Mutational analysis of a nanobody designed against a Pontibacter anti-sigma factor antagonist

The starting design was a 114-residue nanobody (VHH) directed at an anti-sigma factor antagonist from Pontibacter, possibly a single domain of that protein. Nothing was tested at the bench: all structures and effects on binding described here were computed.

Target sequence: MKKKTEEYSAQDFLVKVEQLDKVAVIRLAGELDANTAVAADDALSKAVMAAFEYLLIDCQDLRYISSAGVGVLLSSLHACTEKKIQIIFCGLQPKIKNVFAILGLENIITQTATREEALQYAASSAKPPLK

Starting nanobody sequence: DVQLQESGGGLVQAGGSLRLSCAASGSSIGDFTVGWWRQAPGKEREFVARISPDGREYLADSVKGRFTISIDSAENTLALQMNRLKPEDTAVYYCFAFDVDVYWGQGTQVTVSS

Here is the predicted structure of the unmutated complex.
């Protein structure tokens, strides 16, 4: 099985895209805000188009997110729902996890503590984790 | 920085309506994701609704079809129109604004009597 990767960089923000079999993996690092949202949206849109069953958003190195950044992630969630792609967030840092909670997103998104757990979830063809 | 001030709470009979307002000062409210949480006495706080700068709205299942969220850019205010109120809607309602940091209002009491 061959791994395909792409990397995007904009200011204090890095997006790395990998295709692992049926899983598209997006790594977000740095700050996702209005200045980096266009690059993030472009990378996520391409990943959604390439994904078969799963899109994994690895947020372990994502330090900050603004309203514009959340909007990009929610746009990707909507696109994945339309295409029947399961989106999974992993590695959310406490500040960003709190932002998702305040915005009422905890019960809408699938999240795991680590990338490995998210990949195990995807590999099992399992249903979303219990809330 | 933005400062938030709620108003419009009060006592209303079940089936009635109230309109809450959240006035923003110090910044344009349109630059934030803004919304409402509520907390009934002795209960955990509960998400009610939010609206993003791009106009996308999300309302909790418990209030869908009864509540409407909106922004008035000219008055720099967020509103929550609450229709067909139930006793279960009794709570302190807090507005919030999010850009990178989160800002909270002081809360306004809504009491729905049977």
């Amino acid at each position: 099985m061959k791994k395909k990767t792409e990397e995007y960089s904009a200011q204090d923000f890095l997006v790395k895209v990998e295709q692992l079999d049926k899983v598209a993996v997006i790594r977000l690092a740095g700050e996702l805000d209005a200045n980096t949202a266009v690059a993030a949206d472009d990378a996520l849109s391409k990943a959604v188009m390439a994904a078969f069953e799963y899109l994994l958003i690895d947020c372990q190195d994502l330090r900050y997110i603004s309203s514009a950044g959340v909007g990009v992630l929610l746009s990707s969630l909507h696109a994945c729902t339309e295409k029947k792609i399961q989106i999974i967030f992993c590695g959310l840092q406490p500040k960003i996890k709190n932002v998702f909670a305040i915005l009422g997103l905890e019960n809408i998104i699938t999240q795991t503590a680590t990338r490995e757990e998210a990949l195990q979830y995807a590999a099992s063809s399992a249903k979303p984790p219990l809330k | 920085d933005v400062q938030l001030q709620e108003s419009g709470g009060g006592l209303v009979q079940a089936g009635g309506s109230l309109r809450l307002s959240c006035a923003a000062s110090g910044s344009s409210i349109g630059d934030f994701t803004v919304g409402w949480w509520r907390q009934a006495p002795g209960k955990e706080r509960e998400f009610v609704a939010r609206i993003s700068p791009d106009g996308r709205e999300y309302l909790a299942d418990s209030v869908k079809g009864r509540f409407t969220i909106s922004i008035d850019s000219a008055e720099n205010t967020l509103a929550l129109q609450m229709n067909r109120l139930k006793p279960e809607d009794t709570a302190v309602y807090y507005c919030f604004a999010f850009d990178v940091d989160v800002y909270w209002g002081q809360g306004t009491q809504v009491t729905v009597s049977s």

Residues are numbered sequentially along each chain rather than by an antibody scheme. The nanobody sat across two helical segments of the target and their adjoining loops. At the first, its CDR1 residue Thr33 hydrogen-bonded to target Ser67, as did the backbone of Asp99 in CDR3, while Phe98 and Val100 lay against the neighbouring target loop. At the second, target Ile102 and Leu103 were covered by the binder's Trp37, Phe47, Arg50, Phe96, Phe98, Val102 and Trp104. In CDR2, Arg56 and Tyr58 reached target Ser75 and Ile108, respectively. Each mutant was made from, and compared with, the best design up to that point, termed the working design.

(1) R50I in the binder's CDR2 was expected to raise affinity for the target. Arg50 had hydrogen-bonded to the backbone of target Leu103 and rested against Leu103 and Leu105. Ile50 gave up the bond and the Leu105 contact but bridged target Leu74 and Leu103, while the binder's Thr33 lost contact with Leu103. A compact hydrophobic side chain probably suited this leucine-rich patch better than a charged one, which is costly to strip of water. The mutant became the working design.

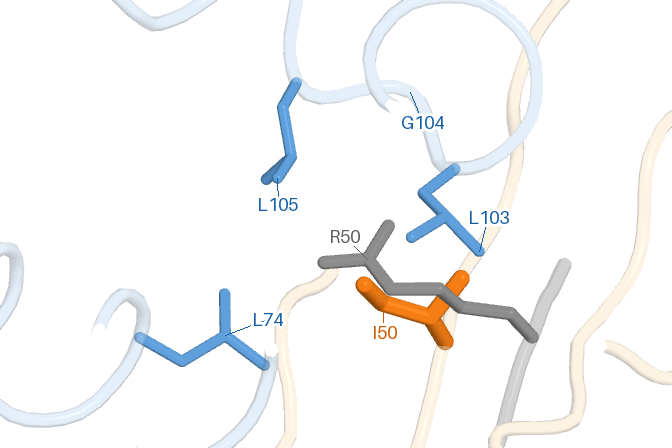
R50I beside target Leu74, Leu103, Gly104 and Leu105, with the old side chain in gray, the new one in orange and target residues in blue. In every panel, a dashed line is a polar contact in that particular model; the description keeps to bonds found in a majority of the models.

(2) The predicted effect of D99F on binding, judged against the working design, was a reduction. Asp99, in CDR3, had formed a main-chain hydrogen bond with the backbone of target Ser67, and the mutant could not be placed reliably on the target. Since that bond did not involve the side chain, the bulky ring may have acted indirectly, by changing the shape of the loop. Asp99 was retained.

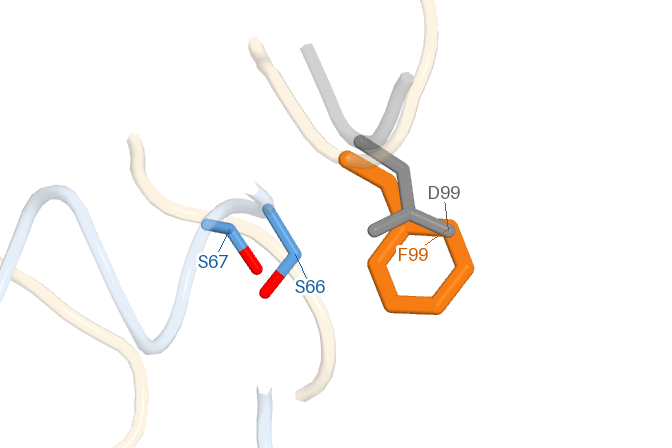
D99F near target Ser66 and Ser67.

(3) In brief, the prediction for T33N+I50T+F96V was far worse. In the working design, the binder's Thr33 bonded to target Ser67, Ile50 lay against Leu74 and Leu103, and Phe96 in CDR3 covered Ile102 and Leu103. No dependable binding mode emerged for the mutant. It altered a polar anchor while reducing hydrophobic cover at the other two positions, so the loss could not be assigned to any one mutation. None was kept.

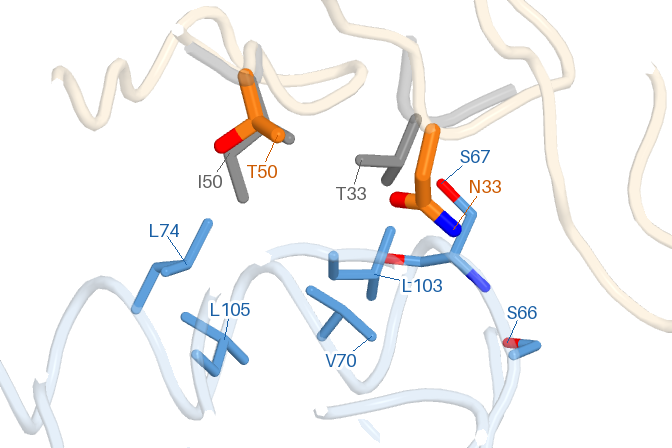
T33N and I50T, laid onto the earlier design's pose, with target Ser66, Ser67, Val70, Leu74, Leu103 and Leu105.

(4) On this prediction, F98L would make binding much weaker. The ring of Phe98 in CDR3 had spanned both parts of the site, touching target Ser66, Ser67 and Val70 on one side and Val99 and Leu103 on the other. With leucine, the position of the nanobody became uncertain. Hydrophobicity alone thus appeared insufficient, perhaps because leucine lacks the reach and flat face of an aromatic ring. The mutant was discarded.

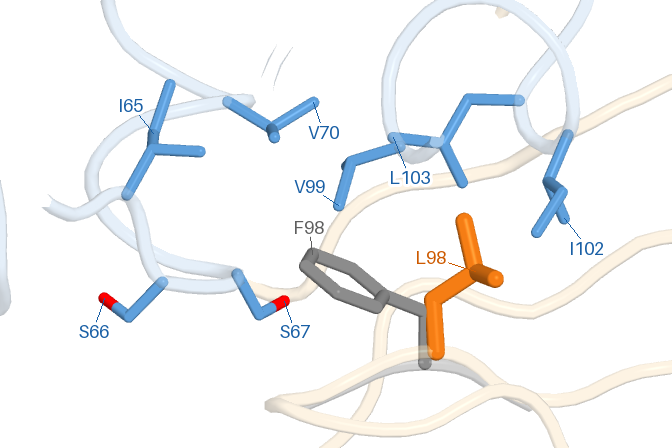
F98L, laid onto the earlier design's pose, with target Ile65, Ser66, Ser67, Val70, Val99, Ile102 and Leu103.

(5) Within the binder, the F98N change sharply decreased computed affinity for the target. Again, no trustworthy arrangement of the complex was obtained. Asparagine is both smaller and more polar than phenylalanine, and would presumably have left target Val70, Val99 and Leu103 poorly covered. Phe98 remained in the working design.

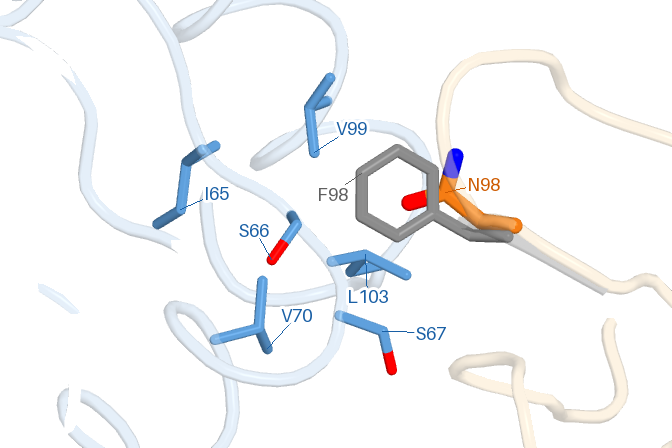
F98N, laid onto the earlier design's pose, with target Ile65, Ser66, Ser67, Val70, Val99 and Leu103.

(6) F32I in CDR1 was expected to lower affinity for the target. Phe32 had only grazed target Ser67, yet the mutant had no well-defined position on the target. So marginal a contact did not explain the result, although the ring may have supported the loop that presents the adjacent Thr33. The mutation was not adopted.

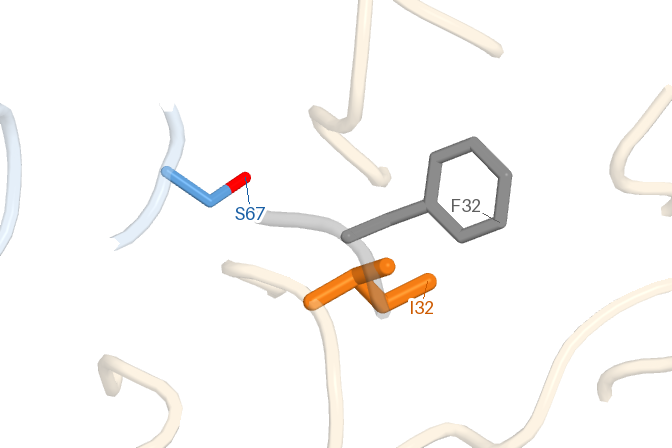
F32I near target Ser67.

(7) The modelled effect of T33H on binding was a large reduction. The binder's Thr33 had engaged target Ser67 through both its backbone and its hydroxyl group, whereas the histidine mutant could not be positioned with any certainty. Histidine can also form hydrogen bonds, but its larger ring probably did not fit so close an approach. This agreed with the result for the earlier mutant containing Asn33, and threonine was kept.

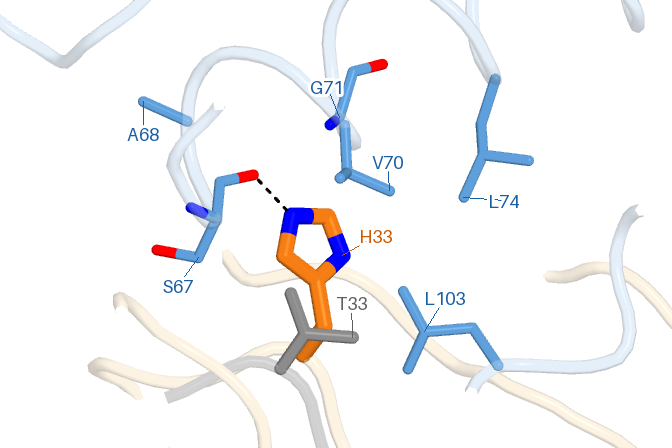
T33H with target Ser67, Ala68, Val70, Gly71, Leu74 and Leu103.

(8) Summed up in a word, the forecast for R56H+Y58N+F96W was worse. In CDR2, His56 kept the arginine's contact with target Ser75, added a hydrogen bond to it and reached Leu74. However, Tyr58 had lain against target Leu77 and Ile108, whereas Asn58 merely brushed Leu74, Gly104, Leu105 and Ile108. In CDR3, Trp96 held target Leu103 but lost the contact that Phe96 had made with Ile102. The hydrophobic losses plausibly outweighed the gains at position 56, though the mutations were not separated. The working design was unchanged.

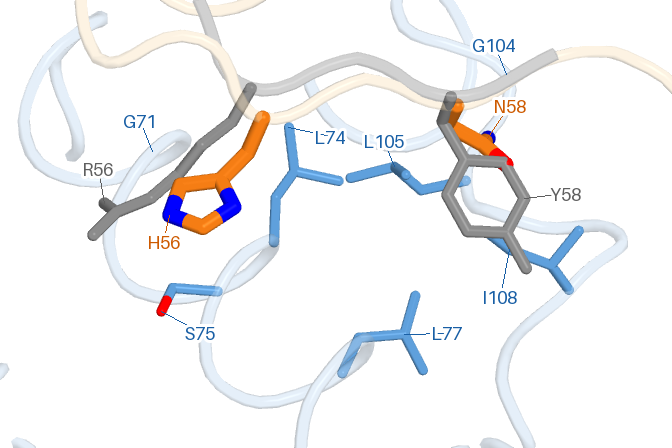
R56H and Y58N with target Gly71, Leu74, Ser75, Leu77, Gly104, Leu105 and Ile108.

(9) According to the prediction, F98Y would weaken binding. The new hydroxyl group in CDR3 hydrogen-bonded to the backbone of target Ile65, and the ring still met Val99 and Leu103, but the phenylalanine's contacts with Ser66, Ser67 and Val70 were lost. In this setting, the bond apparently did not repay the lost packing. The mutant was set aside.

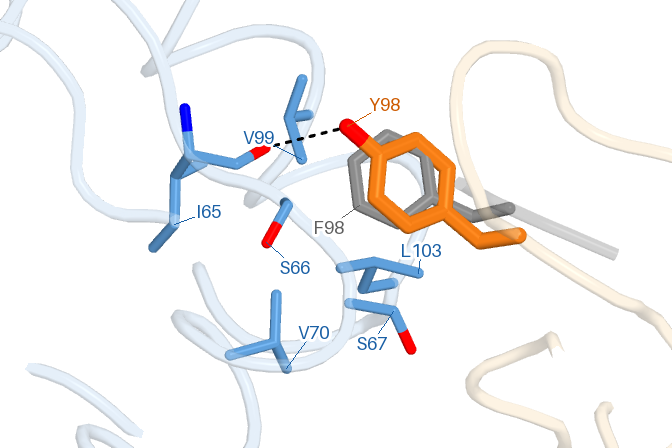
F98Y with target Ile65, Ser66, Ser67, Val70, Val99 and Leu103.

(10) The D99L change in CDR3 decreased the binder's predicted affinity. The main-chain bond from Asp99 to target Ser67 gave way to a glancing contact, and the binder's Val100 left target Tyr64. Elsewhere, binder Phe47 gained contact with target Leu105, and binder Tyr58 with His78, which suggested a shift of the nanobody. As with phenylalanine, a hydrophobic residue here seemed to disturb the loop's hold on the target, and Asp99 stayed.

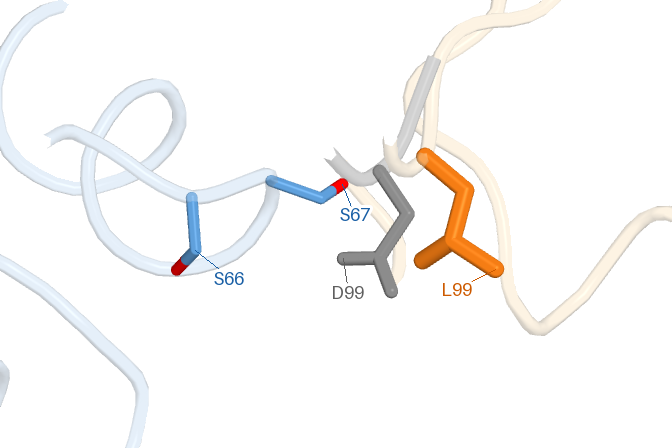
D99L near target Ser66 and Ser67.

(11) V102L in the binder's CDR3 was expected to reduce affinity. Valine and leucine both rested against target Ile102, and the only other difference was an added contact between binder Val100 and target Ser66. The contacts offered no explanation for the decline, and valine was retained.

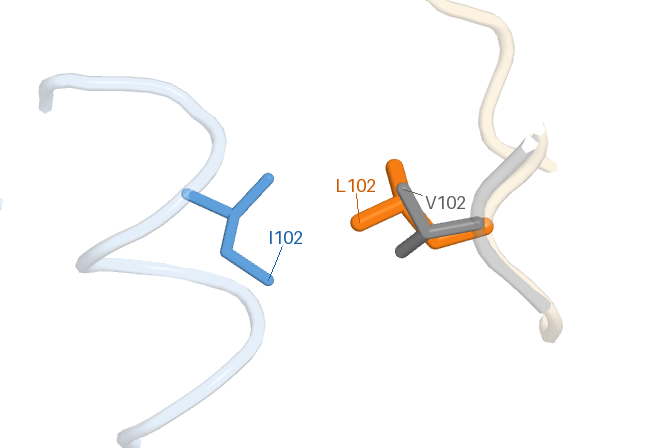
Binder V102L beside target Ile102.

(12) The predicted effect of V100G, relative to the working design, was an improvement. Val100 in CDR3 had leaned on target Tyr64, whereas Gly100 only skimmed Tyr64 and Ile65, so added contact could not account for the gain. Glycine permits backbone conformations that a branched residue disfavours, and may have let CDR3 settle more easily beside the target loop. V100G was carried forward alongside R50I.

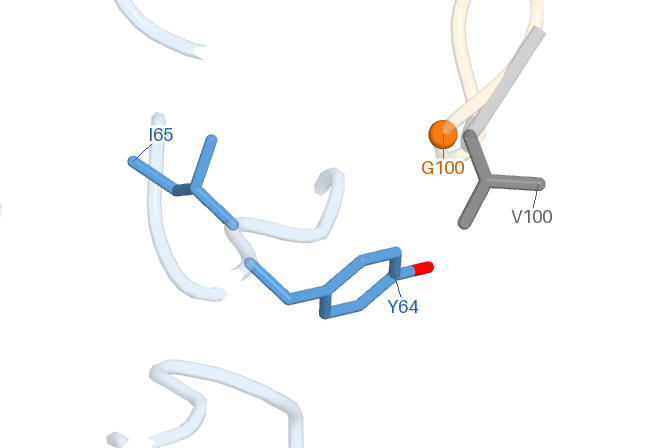
V100G near target Tyr64 and Ile65.

(13) In a word, the computed outcome of R56M was better. In the current working design, Arg56 of CDR2 formed a salt bridge with target Asp41, hydrogen-bonded to the backbone of Gly71 and touched Gly71 and Ser75. Met56 relinquished the polar bonds and lay along the target helix against Leu74, Ser75 and His78. Salt bridges exposed to water often contribute little, and an uncharged chain fitted to the helix surface was probably worth more. The mutation joined the working design.

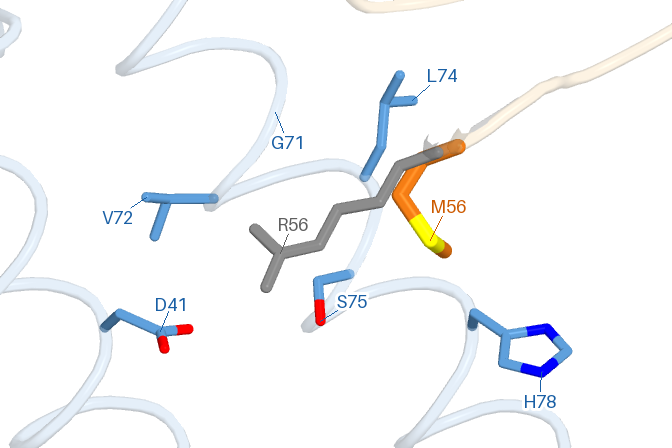
R56M with target Asp41, Gly71, Val72, Leu74, Ser75 and His78.

(14) On this prediction, D31Y+M56Q+F98Y would make binding stronger. In CDR1, Asp31 had scarcely reached target Ser67, whereas Tyr31 bonded to it through its own backbone; the binder's Pro53 also came against that serine. Gln56 kept the methionine's contacts with target Leu74 and Ser75, though not His78. Tyr98 again bonded to the backbone of target Ile65, but this time preserved the packing against Ser66, Ser67 and Val70, as well as Val99 and Leu103. The accompanying mutations, or the previously adopted Gly100, may have allowed the tyrosine to do both. No single mutation could be credited, and all three were carried forward.

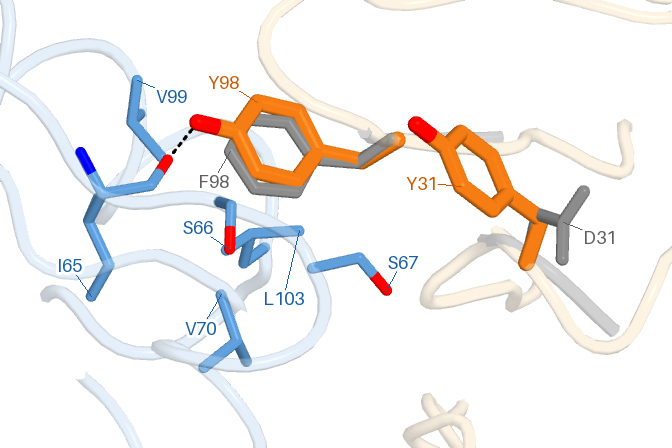
F98Y and D31Y with target Ile65, Ser66, Ser67, Val70, Val99 and Leu103.

(15) Within the binder, the Y31M+D54S+D99F combination greatly decreased modelled affinity. In the working design, the backbones of Tyr31 and Asp99 bonded to target Ser67 and Tyr64, respectively, while Asp54 in CDR2 lightly touched Gly71. The mutant yielded no reliable complex. D99F had been unfavourable alone and was a likely contributor, but the other mutations could not be excluded. The combination was rejected.

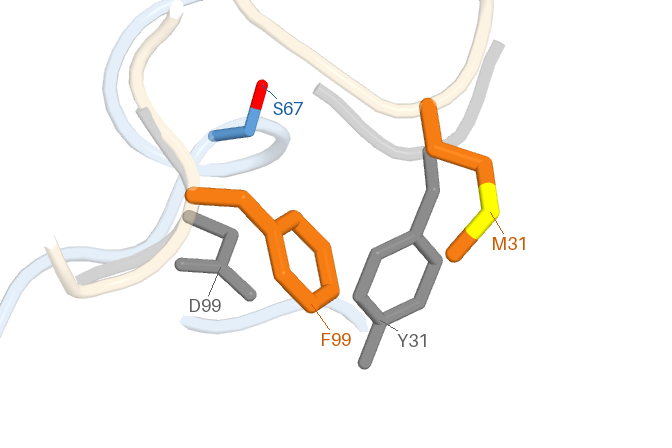
D99F and Y31M near target Ser67.

The best design overall was mutant 14, which differed from the start by D31Y+R50I+R56Q+F98Y+V100G. It was predicted to bind far better than the starting nanobody, and its interface was modelled with confidence.

Final nanobody sequence: DVQLQESGGGLVQAGGSLRLSCAASGSSIGYFTVGWWRQAPGKEREFVAIISPDGQEYLADSVKGRFTISIDSAENTLALQMNRLKPEDTAVYYCFAYDGDVYWGQGTQVTVSS

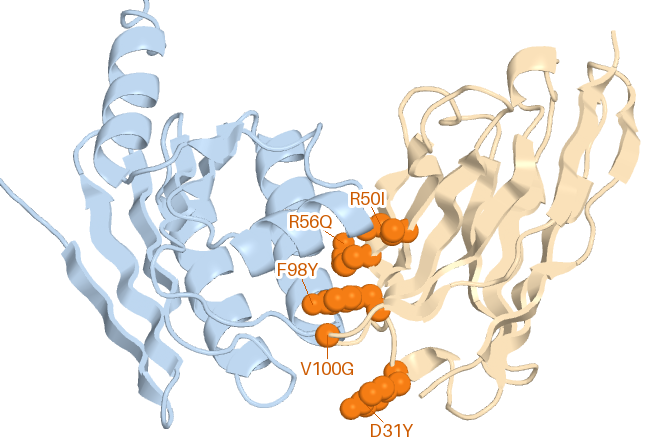
The final complex, with the target in pale blue, the binder in pale orange and side chains that differ from the start as orange spheres.

Taken together, the predictions favoured a binder that combined hydrogen bonds to target Tyr64, Ile65 and Ser67 with hydrophobic cover of target Val70, Leu74, Val99, Ile102 and Leu103. On the binder, the polar contacts were best served by the small hydroxyl-bearing Thr33 and by the backbones of Tyr31 and Asp99, with glycine preferred to valine at position 100. Position 98 called for an aromatic ring, with tyrosine appearing useful only where its hydrogen bond came without loss of packing. Position 50 favoured hydrophobic isoleucine over arginine, and position 56 an uncharged, flexible chain: methionine or, in combination, glutamine. Trp37, Phe47, Tyr58, Phe96 and Val102 completed the hydrophobic surface of the best design. The predictions argued against smaller, non-aromatic residues at binder position 98, a bulkier residue at 33, large hydrophobic residues at 99, and even the conservative-looking F32I and V102L.